Researcher: Which surface does this nanobody cover on its target, a DUF11 domain-containing protein from Deinococcus?

The target sequence is MARARVVRAFYLESRNAWAVEIDDLEGIVRAGQQATFTVAADNIGPYLILGVEFSDHLPERTSTVALMVQASRKRGLDRFIGGTVETTDPL

The starting nanobody is EVQLVESGGGLVQPGGSLRLSCVGSGRTSGIFAMGWYRQAPGQEPEFLARILNNGDPTYADSVKGRFTISRDLAKSTVYLQMDYLKPEDTAVYYCNAYDNRLRNFAWGQGTQVTVSS

Backbone model:
Amino acid sequence: MARARVVRAFYLESRNAWAVEIDDLEGIVRAGQQATFTVAADNIGPYLILGVEFSDHLPERTSTVALMVQASRKRGLDRFIGGTVETTDPL
Amino acid sequence: EVQLVESGGGLVQPGGSLRLSCVGSGRTSGIFAMGWYRQAPGQEPEFLARILNNGDPTYADSVKGRFTISRDLAKSTVYLQMDYLKPEDTAVYYCNAYDNRLRNFAWGQGTQVTVSS
Repeated sequence: MARARVVRAFYLESRNAWAVEIDDLEGIVRAGQQATFTVAADNIGPYLILGVEFSDHLPERTSTVALMVQASRKRGLDRFIGGTVETTDPL
Repeated sequence: EVQLVESGGGLVQPGGSLRLSCVGSGRTSGIFAMGWYRQAPGQEPEFLARILNNGDPTYADSVKGRFTISRDLAKSTVYLQMDYLKPEDTAVYYCNAYDNRLRNFAWGQGTQVTVSS
């Protein structure tokens, strides 16, 4: 189980998935886990985590950690920016 | 803050092997990724490998099949096994660590690897 803050979220048409940038990660995330998103009283999920991506940006840009999340564009994961994501292992 | 110390560099003949180690100390709980870069004189730094805290490795194409990254979770330590070394592998090798809480990198001081007859 892991928990992180949602920093940004983008839907990627070519991947049919959301890229969800996170920080303040506590715990370990991996492909195959499920993600649940919370902001204030709103809650959505779970959604399959397709992968974890890391971009190294030396000294001029912030490096990023992103979850690739399987959800349709209509789920609007960008609404959860500033909220939290919690991950669980599949049952 | 994290401090990183590399070791295991040295002089080796072409075709030989070396194992580099990088030991982290200090605030290691936020480390999301550890990796290896190298820099030869007059060259830009080159990414070699990194390993995420979930164990997933990534390699540069230039070293796939020859270099292997691994880690010891309990010791906050990452290793780079380098096999079939060539003269063009001669460089200073740096370890780094990315802390997702601080959103920054820590770097080691580097260890020299020289591949020569």

Modeller: It covers strands bearing the hydrophobic Val52, Phe54 and Val65, along with neighbouring loops, including an acidic stretch from Asp23 to Glu26. Numbering is sequential along each chain, not by an antibody scheme. All structures and outcomes here are model predictions, so experiments could disagree.

Researcher: What about Thr28Ile in CDR1 with Asn53Leu and Asn54Asp in CDR2?

Modeller: This variant is expected to be a weaker binder than the start. Of the three, only Asn54 had firm contacts, hydrogen bonding to the target's Val29 and Arg30. No reliable pose emerges, so the cause is unclear.

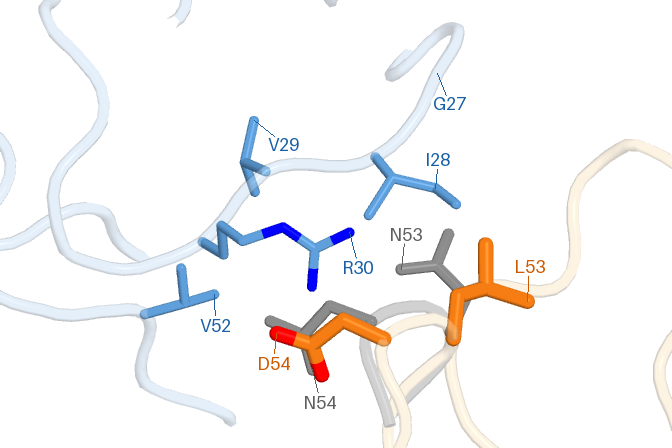
Asn54Asp and Asn53Leu near target Gly27 to Arg30, with old side chains gray, new ones orange and target residues blue. Only one of the repeated predictions is pictured each time, with dashes for its possible hydrogen bonds; only those that persist from model to model count as bonds in the text.

Researcher: And Phe32Pro, Arg50Lys and Tyr98Gly, one in each CDR?

Modeller: Expect a much weaker binder, with no dependable pose. All three original residues rested on target Phe54, and Arg50 formed a salt bridge with target Asp56. Losing two aromatic rings plausibly leaves the hydrophobic patch uncovered.

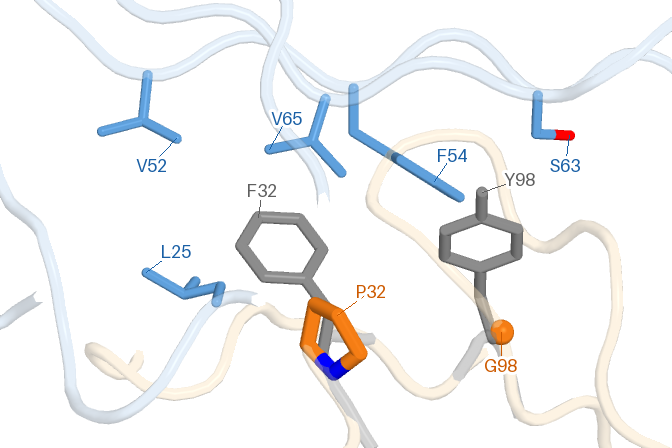
Phe32Pro and Tyr98Gly beside target Leu25, Phe54 and Val65.

Researcher: What does Leu102Thr in CDR3 do?

Modeller: Predicted binding is essentially unchanged. Neither side chain makes lasting contact with the target, and leucine stays.

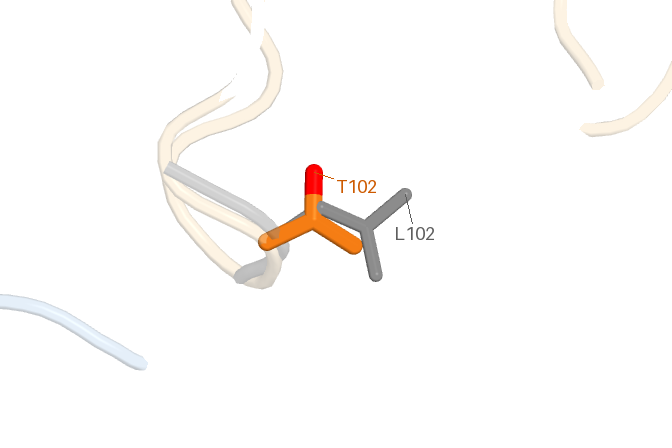
Leu102Thr, with no target residue close enough to draw.

Researcher: How about Phe32Leu, Tyr98Leu and Arg101Leu?

Modeller: A much weaker binder is expected, and its placement is uncertain. Leucine cannot reproduce Tyr98's hydrogen bond to the backbone of target Ser63, or Arg101's salt bridge with target Glu26. The three swaps' effects cannot be separated.

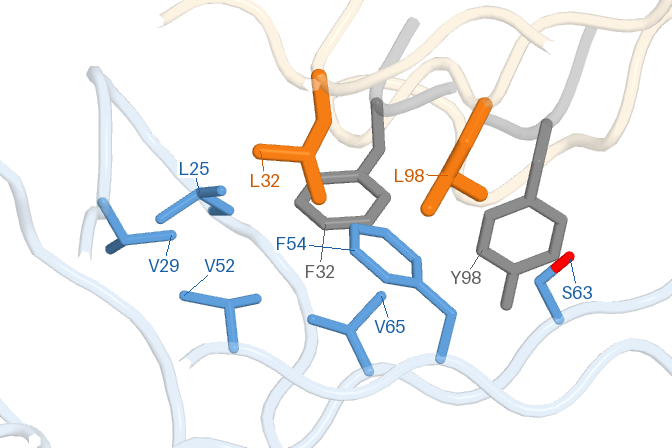
Phe32Leu and Tyr98Leu near target Val52, Phe54 and Ser63.

Researcher: And Asn54Trp alone?

Modeller: It is expected to be a weaker binder. Tryptophan lies against target Ile28, Val29 and Arg30 but gives up asparagine's hydrogen bonds, while the binder's Tyr98 and Asn100 each lose one too. The bulky ring may shift the fit.

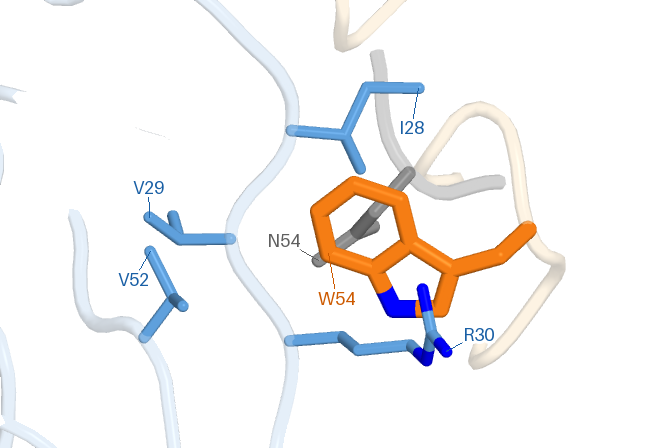
Asn54Trp against target Ile28, Val29 and Arg30.

Researcher: What about Arg50Gly, Asn100Leu and Arg101Ser?

Modeller: The prediction is a far weaker binder, without a settled pose. Both arginines' salt bridges go, and leucine lacks the amide with which Asn100 could bond to the backbone of target Ile22, Asp24 and Leu25. Together these losses probably remove too much polar anchoring.

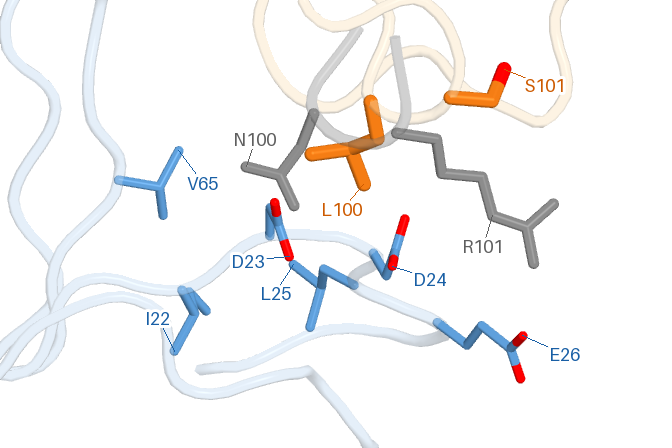
Asn100Leu and Arg101Ser beside target Ile22 to Glu26.

Researcher: And Phe32Ile in CDR1?

Modeller: This one is expected to be a much stronger binder, and becomes the working design. Isoleucine keeps the contacts with target Leu25, Phe54 and Val65, dropping Val52. Elsewhere, the binder's Asn53 and Phe105 gain hydrogen bonds to the backbones of target Gly27 and Arg61. A compact, branched hydrophobe may let the surrounding loops seat better.

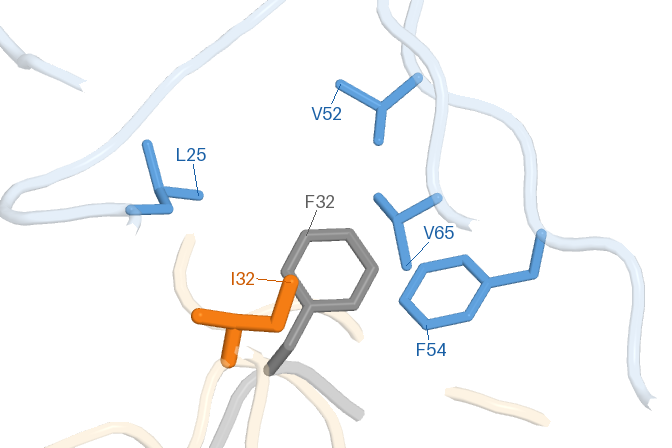
Phe32Ile among target Leu25, Val52, Phe54 and Val65.

Researcher: What do Leu52Met and Asn54Ser in CDR2 do with Arg103Pro in CDR3?

Modeller: Together they are expected to make a stronger binder, and all three carry forward. Methionine keeps leucine's contacts with target Val52 and Phe54, while serine stays against Arg30 but loses the bond to Val29. Arg103 paired with target Glu21 and Asp23, yet sat near the like-charged Arg5. Proline instead touches target Thr62 and bonds backbone to backbone with Ser63. The binder's Leu102 now reaches target Val65, and Tyr98 moves its hydrogen bond to target Asp56. No single swap can be credited.

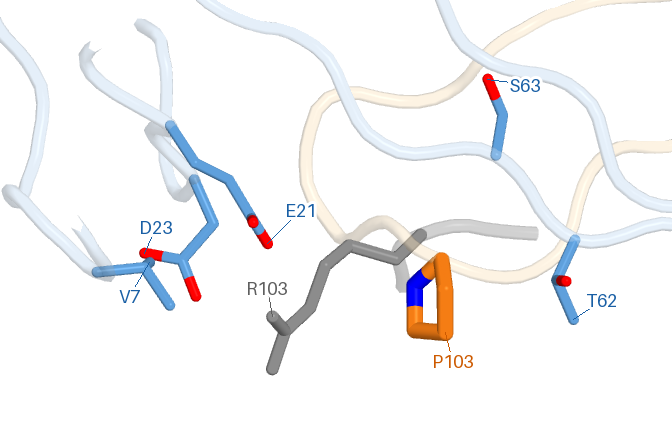
Arg103Pro near target Glu21, Asp23, Thr62 and Ser63.

Researcher: Then what about Leu102Arg?

Modeller: It is expected to be a much weaker binder than the working design. Arginine abandons target Val65, and the binder's Asn100 and Pro103 lose backbone bonds. This position was free of the target when threonine was tolerated, but now seems to need hydrophobic packing.

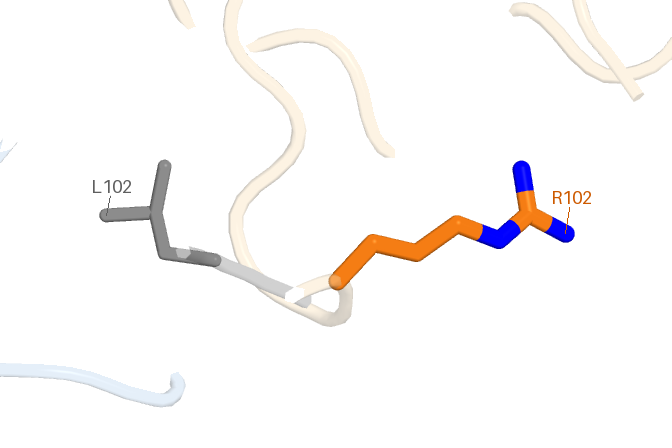
Leu102Arg, with no target residue within drawing range.

Researcher: And Tyr98Asn in CDR3?

Modeller: A far weaker binder is expected. Asparagine hydrogen bonds to target Asp56 and Ser63 and still touches Phe54, but packs less broadly, and the binder's Pro103 and Phe105 lose backbone bonds. The tyrosine ring probably supports the whole loop.

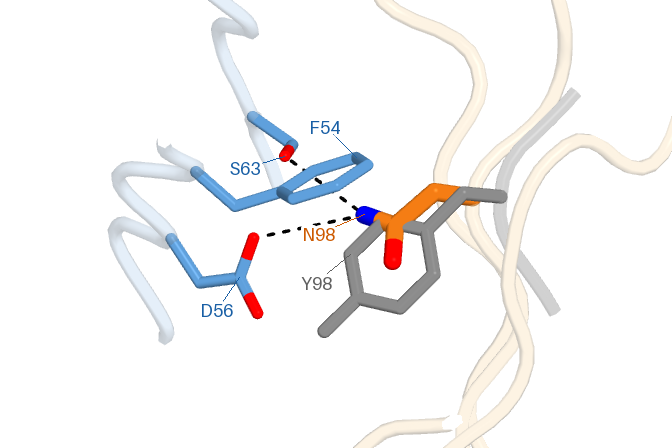
Tyr98Asn beside target Phe54, Asp56 and Ser63.

Researcher: How do Tyr98Phe, Asn100Asp and Phe105Pro fare in that loop?

Modeller: They are expected to give a much weaker binder. Phenylalanine lacks the hydroxyl that bonded to target Asp56, and aspartate brings negative charge to the target's acidic stretch. Phe105 touched target Asp56, Leu58 and Arg61 to Ser63, whereas proline reaches only Thr62. Any of these could contribute.

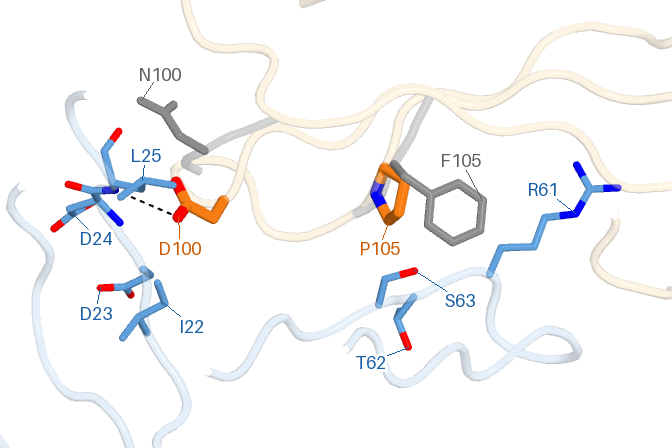
Asn100Asp and Phe105Pro near target Asp23 to Leu25 and Arg61 to Ser63.

Researcher: And Ser54Thr, Pro103Leu and Phe105Ile?

Modeller: Expect a far weaker binder, with no trustworthy pose. Ser54 lay against target Arg30, while Pro103 and Phe105 bonded to the backbones of target Ser63 and Arg61. Losing proline's rigidity and the broad ring may unsettle that pairing, though threonine could also matter.

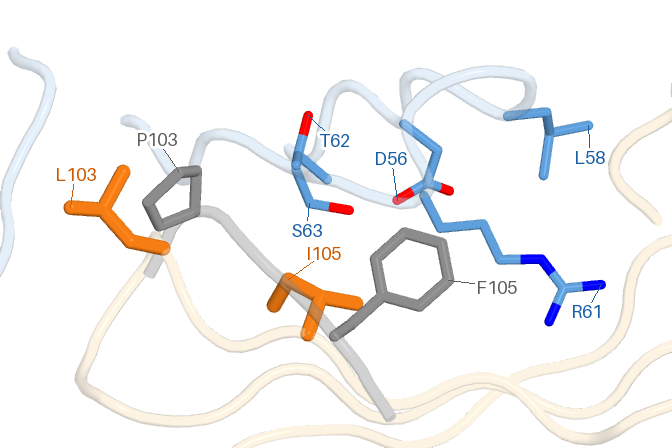
Phe105Ile and Pro103Leu near target Leu58, Arg61, Thr62 and Ser63.

Researcher: What about Ser54Asp by itself?

Modeller: That is expected to be a much weaker binder. Aspartate still touches target Arg30 but forms no salt bridge, and the binder's Asn100 loses its backbone bond to target Asp24. The contacts don't fully explain so large a drop.

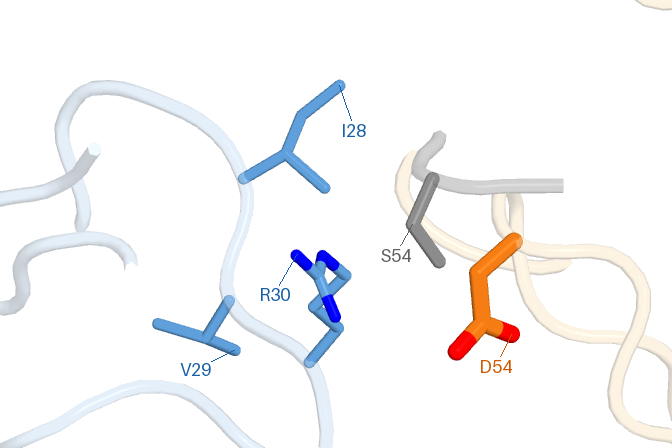
Ser54Asp beside target Ile28, Val29 and Arg30.

Researcher: And Asn100Arg in CDR3?

Modeller: A stronger binder is expected, and this becomes the working design. Arginine retains the hydrogen bonds to target Asp24 and Leu25, packs more widely and adds a salt bridge with Glu26. A long, positive side chain seems to suit this acidic loop. The binder's Leu102 also gains contact with target Ser63 and Thr64.

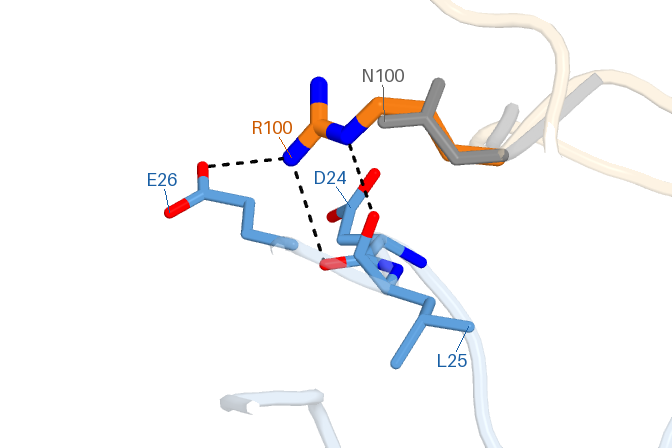
Asn100Arg against target Asp24, Leu25 and Glu26.

Researcher: What happens with Arg101Val next door?

Modeller: Predicted binding stays about level, so Arg101 remains. Its salt bridge, by now with target Asp24, gives way to a glancing contact. That pairing apparently adds little, perhaps because Arg100 already engages the loop.

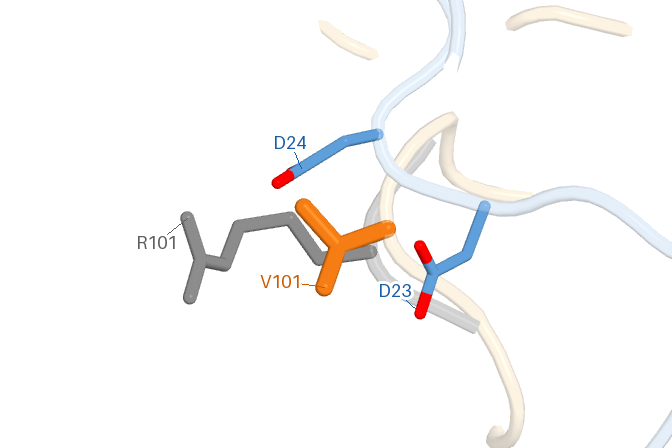
Arg101Val near target Asp23 and Asp24.

Researcher: And Ile32Arg in CDR1?

Modeller: The variant is expected to be a much weaker binder, with no convincing pose. Isoleucine nestled against target Leu25 and Phe54, where burying a charge is probably costly.

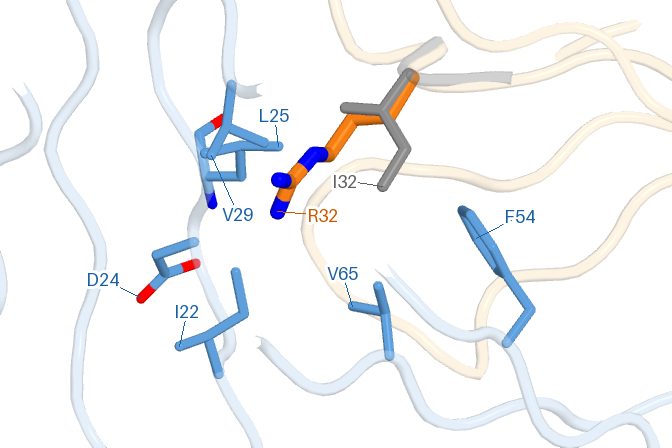
Ile32Arg near target Leu25, Phe54 and Val65.

Researcher: Which design comes out best overall?

Modeller: The one carrying Phe32Ile, Leu52Met, Asn54Ser, Asn100Arg and Arg103Pro. It is expected to be a much stronger binder than the start, with a confidently modelled interface.

Its sequence is EVQLVESGGGLVQPGGSLRLSCVGSGRTSGIIAMGWYRQAPGQEPEFLARIMNSGDPTYADSVKGRFTISRDLAKSTVYLQMDYLKPEDTAVYYCNAYDRRLPNFAWGQGTQVTVSS

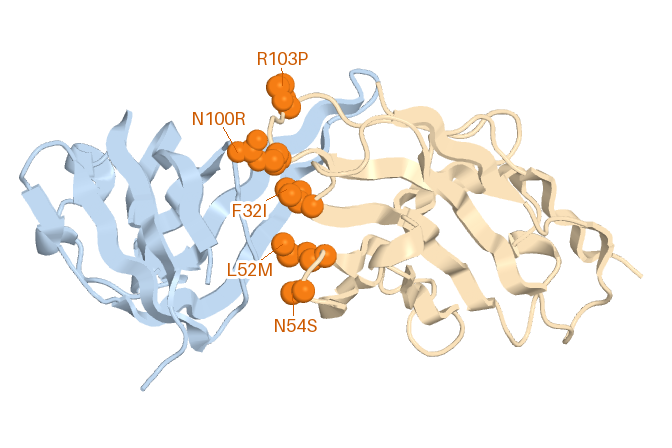
The final complex, with the target pale blue, the binder pale orange and side chains that differ from the start as orange spheres.

Researcher: So what does this target want from a binder?

Modeller: The predictions favor hydrophobic cover around target Phe54, from a compact isoleucine at binder position 32, methionine or leucine at 52 and tyrosine at 98. The binder's Tyr37, Arg50 and Tyr98 supply polar partners for target Asp56. Along target Arg61 to Val65, the favored design places Leu102, Pro103 and Phe105, combining packing with backbone hydrogen bonds, although the last two were never changed singly. The acidic loop favors arginine at binder position 100, while 101 is more forgiving. The predictions argue against arginine at binder positions 32 and 102, shrinking the ring at 98 to asparagine, and placing tryptophan or aspartate at 54, where the small, neutral serine fits.